Researcher: The binder covers a helix on the target, the Chlamydiia molecular chaperone Tir, along with the neighbouring strands and loops.

The target sequence is: MIPLAQFCKQLSLDLGLEEPLKEETPGVFNLAVEEDMIIKISTVGEGVSFYAFLCECPKENVELFLTDIMDANLYGYITRNAVLGLSEDGNQLTLSHTIDYNIDYKTFNELLQDFYNVAIFWREQTLNNLNVNRQ

The starting 93-residue minibinder is: SRTLELMIAAARGYAEIMATLERKDALLRIVREVNPDRVDEVRAELDANGGNDPRVAHRVHGRFMAELFEAAGSDDPLVARLLEFLMSDDALN

Co-folded model of the target and the binder:
């Protein structure tokens, strides 16, 4: 099992956070990375899970949007093995990545950076589509 | 429409199933939402084959959704693209 509290303490130092990340509930930490974006970092089995709400889904051309995100999921290198999904009510685009095995801090940090980069990319792509579909 | 409802359920369900170790429970929640009459059938299949294994969960979810799209008469090319993903063994490689 990874020492997530120790990893988050080191992450807080590496990111230069004014206050160290705090454990919200046992095994769960929230990292604020952008205005209104929070990455939830949780223990899962021996490893860790990352989760973020990215933005609202488009209200138009939803079928095409859904197939595009599932195409991205098919070729994991576009999402760097994270998974695009929807919130429970189906209205919000989400990103998740579950690593169900033990990893060291270097790997944890690299996977978190990849997750952040994918999250920002897909948030921007989706928001740009909303601008195009504002008719 | 029923097709859009199923596409939403497929996209949400896949992400939920892959995000947890409790994949059987996650899949059964989706089944209960979109076709509750089949919950016992799907539960039996998952119990028999180890439904928390990600390959099993992916395969059962894909087949379940494909059958629902067929029953709904969904012949949209976008559904065909989505089914290519759902039915692909490569999604886990």
């Amino acid at each position: 099992m990874i020492p997530l509290a120790q990893f988050c303490k080191q992450l807080s130092l590496d990111l230069g956070l004014e206050e160290p990340l705090k454990e919200e509930t046992p095994g769960v930490f929230n990292l604020a990375v952008e205005e209104d974006m929070i990455i939830k970092i949780s223990t899962v089995g021996e490893g860790v899970s990352f989760y973020a709400f990215l933005c609202e889904c488009p209200k138009e051309n939803v079928e095409l949007f859904l197939t595009d995100i599932m195409d991205a999921n098919l070729y994991g290198y576009i999402t760097r093995n994270a998974v695009l999904g929807l919130s429970e009510d189906g209205n919000q685009l989400t990103l998740s990545h579950t690593i169900d095995y033990n990893i060291d801090y270097k790997t944890f940090n690299e996977l978190l950076q990849d997750f952040y980069n994918v999250a920002i990319f897909w948030r921007e792509q989706t928001l740009n589509n909303l601008n195009v579909n504002r008719q | 429409s029923r097709t859009l409802e199923l596409m939403i359920a497929a996209a949400r369900g896949y992400a939920e199933i892959m995000a947890t170790l409790e994949r059987k429970d996650a899949l059964l929640r989706i089944v209960r939402e979109v076709n509750p009459d089949r919950v016992d059938e799907v539960r039996a299949e998952l119990d028999a084959n180890g439904g928390n294994d990600p390959r099993v969960a992916h395969r059962v979810h894909g087949r379940f959704m494909a059958e629902l799209f067929e029953a709904a008469g969904s012949d949209d090319p976008l559904v065909a693209r989505l089914l290519e993903f759902l039915m692909s063994d490569d999604a886990l490689n």

Modeller: Binder helices 1 and 5 supply most of the contacts. All structures and outcomes here are predictions, with no affinity measurements behind them. Each trial mutates the baseline, the best binder so far.

Researcher: What does Arg81Glu do in helix 5?

Modeller: It is predicted to be tolerated, with no real change. Arginine forms salt bridges with target Asp68 and Asp71, whereas glutamate puts a like charge near Asp71. Those bridges therefore seem dispensable.

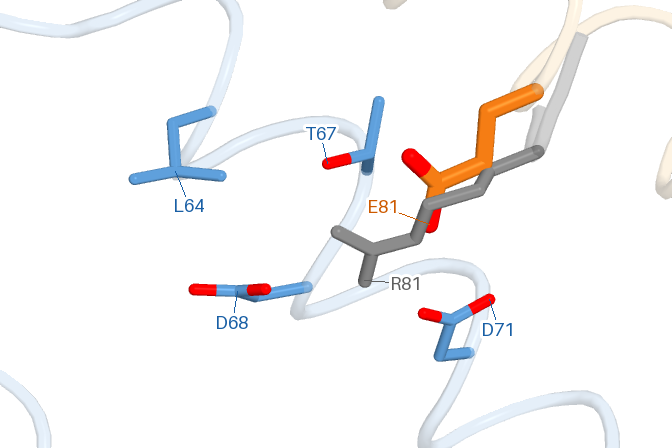
Arg81Glu near target Asp68 and Asp71, with the old side chain gray, the new one orange and target residues blue. Dashes in these pictures mark polar contacts in a single prediction; the text counts only contacts that most of the models share.

Researcher: And Ala11Ile, in helix 1?

Modeller: This is predicted to be highly advantageous and becomes the baseline. Alanine touches target Met70 and Leu86; isoleucine also reaches Leu66, Ile69 and Gly85. The larger side chain probably fills a hydrophobic hollow between the target's helix and strand.

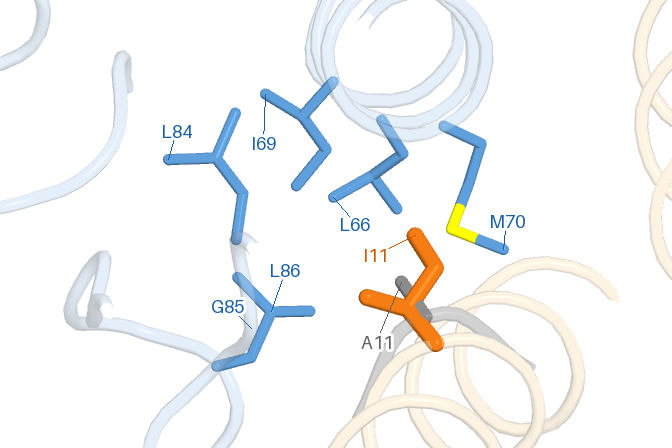
Ala11Ile among target Leu66, Ile69, Met70, Gly85 and Leu86.

Researcher: What about Leu4Glu/Met7Thr, earlier in that helix?

Modeller: The pair is predicted to be severely damaging. Leucine rests against target Glu63, and methionine against Glu63 and Leu66. Glutamate finds no stable partner, and threonine only grazes Leu66. Lost nonpolar packing is a likely cause, though either mutation could be responsible.

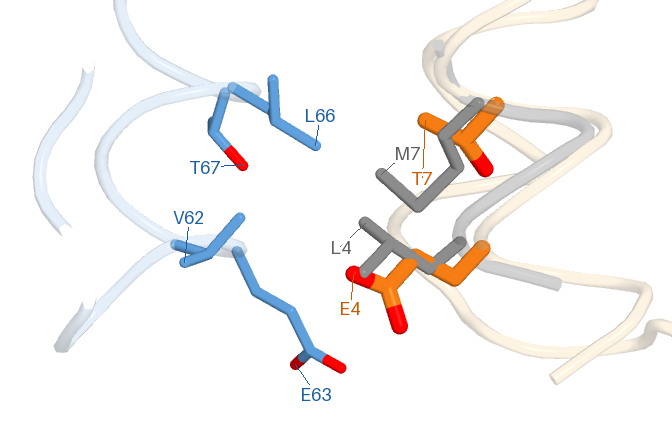
Leu4Glu/Met7Thr beside target Val62, Glu63 and Leu66.

Researcher: How does Arg12Ile/Ala15Glu fare, also in helix 1?

Modeller: It is predicted to be damaging. Isoleucine keeps arginine's packing against target Leu86 and Glu88 but loses its hydrogen bond to the Glu88 backbone. Glutamate, replacing an alanine that scarcely meets the strands, hydrogen bonds to target Thr94 and the Leu86 backbone. These gains may not repay the lost bond or the cost of burying a charge.

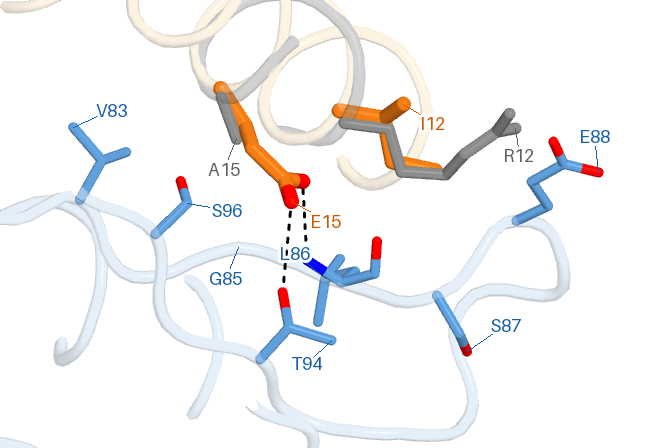
Arg12Ile/Ala15Glu near target Leu86, Glu88 and Thr94.

Researcher: And Leu86Ala/Asp90Gln, in helix 5 and the following loop?

Modeller: They are predicted to be tolerated, leaving the baseline in place. The leucine only brushes target Met70, and the aspartate target Leu74. Neither replacement holds a contact, so both positions look peripheral.

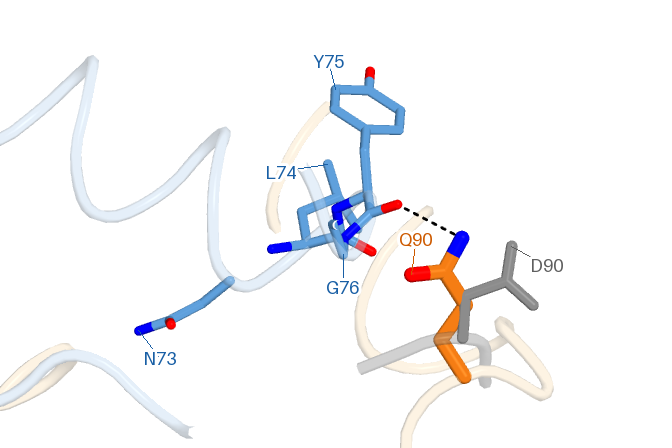
Asp90Gln near target Leu74, with the old binder laid onto the new pose.

Researcher: What happens with Leu4Glu/Leu82Phe?

Modeller: The combination is predicted to be advantageous, and both mutations enter the baseline. Glutamate lies against target Val62, despite the like charge of nearby Glu63. Phenylalanine keeps leucine's contact with target Met70, while binder Met7 extends to target Thr67 and Met70. An aromatic ring may suit the methionine surface better, but neither mutation is isolated.

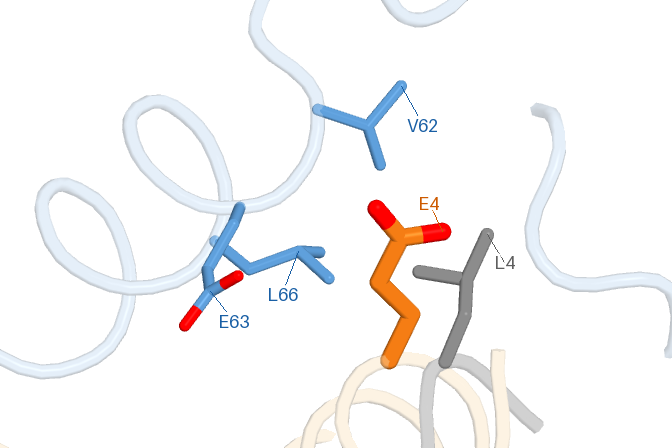
Leu4Glu beside target Val62, Glu63 and Leu66.

Researcher: What about Met7Thr/Ile8Val?

Modeller: These are predicted to be very damaging, and the complex has no reliable predicted arrangement. In the baseline, methionine spans target Glu63, Leu66, Thr67 and Met70, while isoleucine meets Leu66, Leu86 and Gly90. Shortening both plausibly undercuts the hydrophobic centre of the interface.

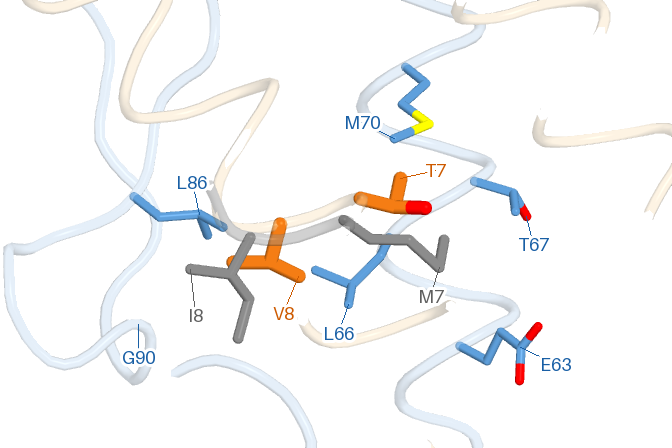
Met7Thr/Ile8Val laid onto the earlier design's pose, near target Leu66, Met70 and Leu86.

Researcher: And Leu68Glu/Leu78Ala, in helices 4 and 5?

Modeller: The pair is predicted to be tolerated, with little difference. Binder position 68 has no lasting target contact either way. At 78, alanine retains target Thr67 but loses Asp71, suggesting that leucine's bulk is unnecessary.

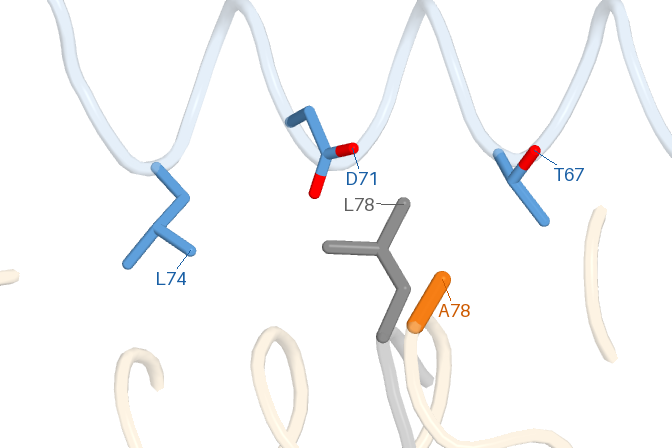
Leu78Ala near target Thr67 and Asp71.

Researcher: How about Glu4Ala/Phe82Leu?

Modeller: Together they are predicted to be strongly damaging. Alanine gives up glutamate's contact with target Val62. Leucine still meets target Met70, but binder Met7 loses target Thr67 and Met70. The smaller residues may support helix 1 less well against the target.

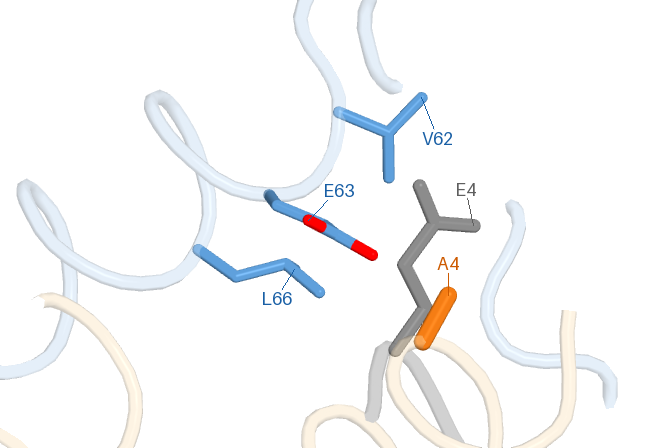
Glu4Ala beside target Val62, Glu63 and Leu66.

Researcher: And Ala19His/Phe82Leu?

Modeller: This is also predicted to be strongly damaging. In helix 1, histidine keeps alanine's backbone hydrogen bond to target Thr98, adds bonds to Ser49 and Thr98, and touches Tyr51 and Ser96. With leucine at 82, however, binder Met7 again loses target Thr67 and Met70. That repetition points to Phe82Leu without clearing the histidine.

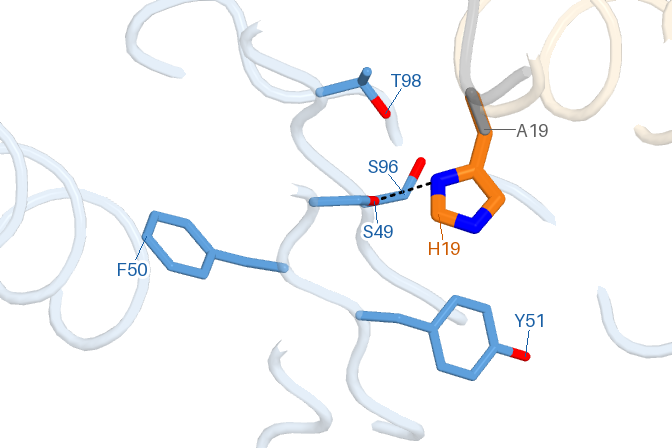
Ala19His near target Ser49, Tyr51, Ser96 and Thr98.

Researcher: What does Ile11Leu/Leu78Val do?

Modeller: It is predicted to be tolerated, with no clear gain, so the baseline stays. Leucine keeps isoleucine's contacts with target Leu66, Ile69, Met70 and Leu86, missing only Gly85. Valine preserves those with target Thr67 and Asp71. Hydrophobic volume at 11 seems more important than exact branching.

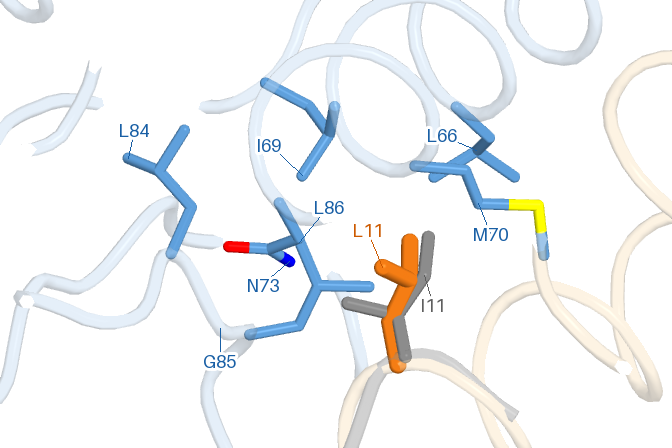
Ile11Leu among target Leu66, Ile69, Met70 and Leu86.

Researcher: What about Ala15Met/Leu78Glu?

Modeller: These mutations are predicted to be damaging. Methionine reaches target Gly85, which alanine only skims. Glutamate largely loses leucine's packing on target Thr67 and Asp71, and binder Met7 loses target Thr67 and Met70. Crowding at 15 or an acid near the target's acidic helix could explain it.

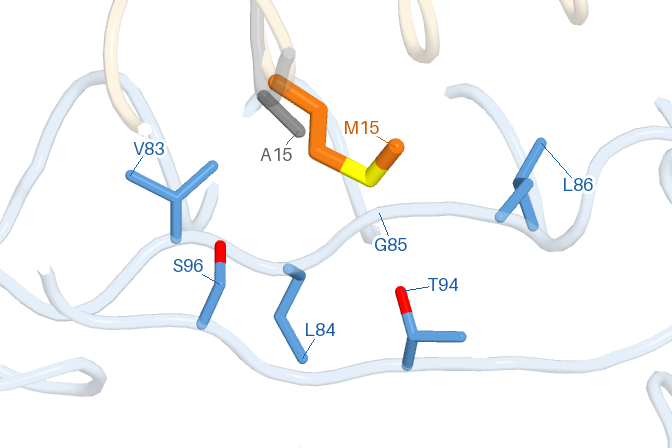
Ala15Met near target Val83, Gly85 and Ser96.

Researcher: And Tyr14Met/Phe82Pro, in helices 1 and 5?

Modeller: The pair is predicted to be severely damaging. Methionine retains tyrosine's contact with target Asn73 but loses Val83. Proline still touches target Met70 and adds Thr67, yet it lacks a backbone amide hydrogen and may distort helix 5. Both mutations also remove an aromatic ring.

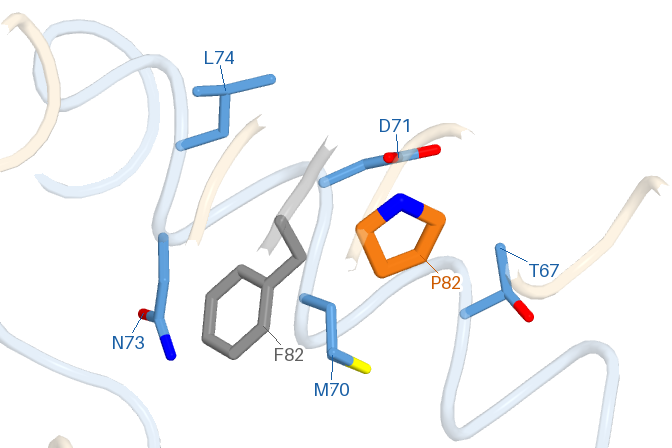
Phe82Pro beside target Thr67 and Met70.

Researcher: How does Tyr14His/Ala91Val compare?

Modeller: It is predicted to be advantageous, and both mutations are carried forward. Histidine meets target Asn73 and Val83 just as tyrosine does, and binder loop position 91 has no consistent target contact before or after. The contacts do not explain the gain.

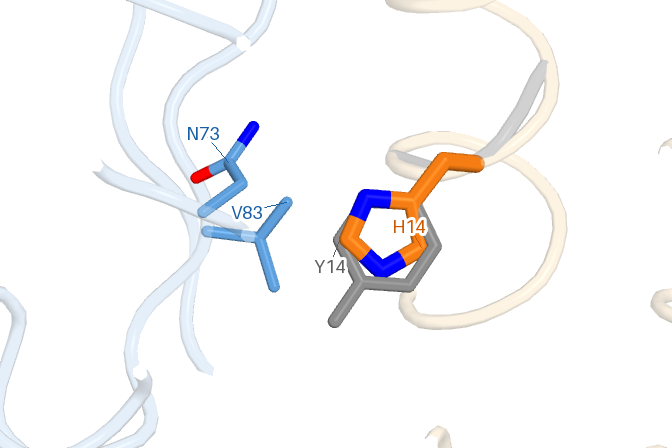
Tyr14His beside target Asn73 and Val83.

Researcher: And Ser1Lys, at the binder's tip?

Modeller: Lysine is predicted to be tolerated, without improving the baseline. Serine scarcely touches target Glu63, and lysine forms no stable pair with it, perhaps because the chain end is flexible.

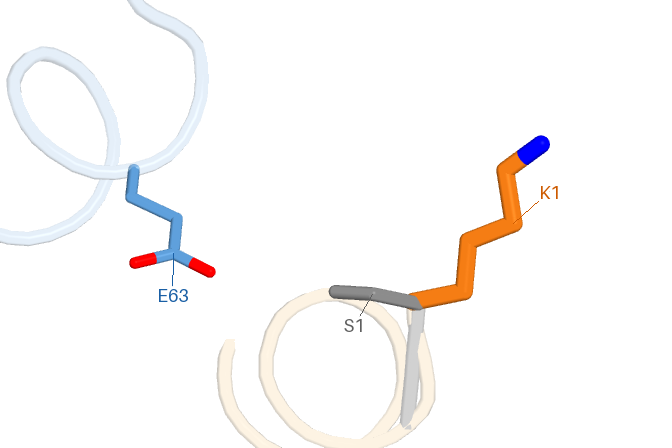
Ser1Lys near target Glu63.

Researcher: What about Leu21Phe/Phe82Arg?

Modeller: They are predicted to be very damaging. In the loop after helix 1, phenylalanine extends leucine's contact with target Val44 to Gly45 and Asp100. Arginine keeps target Met70 and forms a salt bridge with Glu63, but binder Leu78 and Val79 lose their respective contacts with target Asp71 and Met70. A charge may fit poorly on this nonpolar surface, though the loop mutation could contribute.

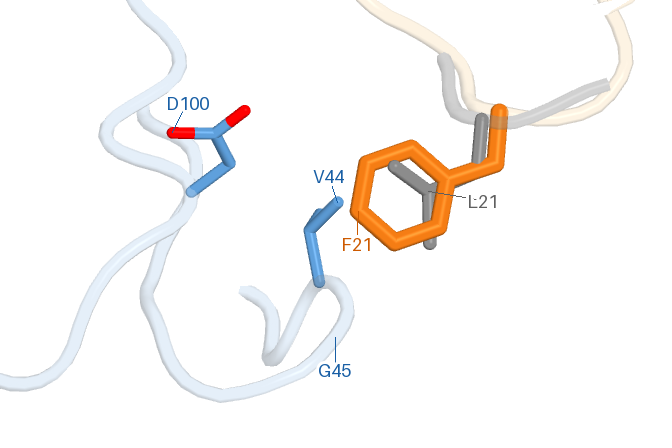
Leu21Phe beside target Val44, Gly45 and Asp100.

Researcher: Which design is best overall?

Modeller: The one carrying Leu4Glu/Ala11Ile/Tyr14His/Leu82Phe/Ala91Val. It is predicted to be far better than the start, with a confidently modelled interface.

Its sequence is: SRTEELMIAAIRGHAEIMATLERKDALLRIVREVNPDRVDEVRAELDANGGNDPRVAHRVHGRFMAELFEAAGSDDPLVARFLEFLMSDDVLN

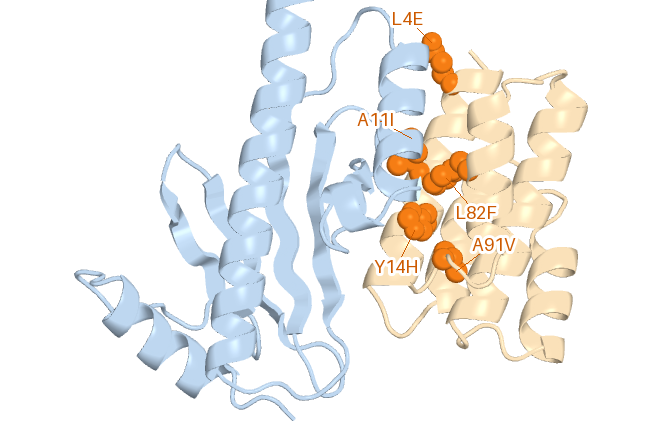
The final complex, with the target pale blue, the binder pale orange and side chains that differ from the start as orange spheres.

Researcher: So what does this target want from a binder?

Modeller: The predictions favor hydrophobic coverage of target Leu66, Ile69, Met70 and Leu86. The clearest evidence is for a bulky aliphatic residue at binder position 11, isoleucine or leucine. They also favor keeping binder Met7, Ile8 and Phe82 around it, although that evidence comes from paired mutations.

Further out, the favored binder has Glu4 against target Val62, Arg12 bonding to the target Glu88 backbone, a histidine ring at 14 against target Asn73 and Val83, and a small alanine at 15. Position 78 accepts smaller nonpolar residues, and the salt bridges from 81 appear optional.

The predictions discourage shortening binder positions 7 and 8 together, enlarging 15, putting an acid at 78, or replacing Phe82 with leucine, proline or arginine. Extra hydrogen bonds and salt bridges do not appear to make up for disturbed central packing.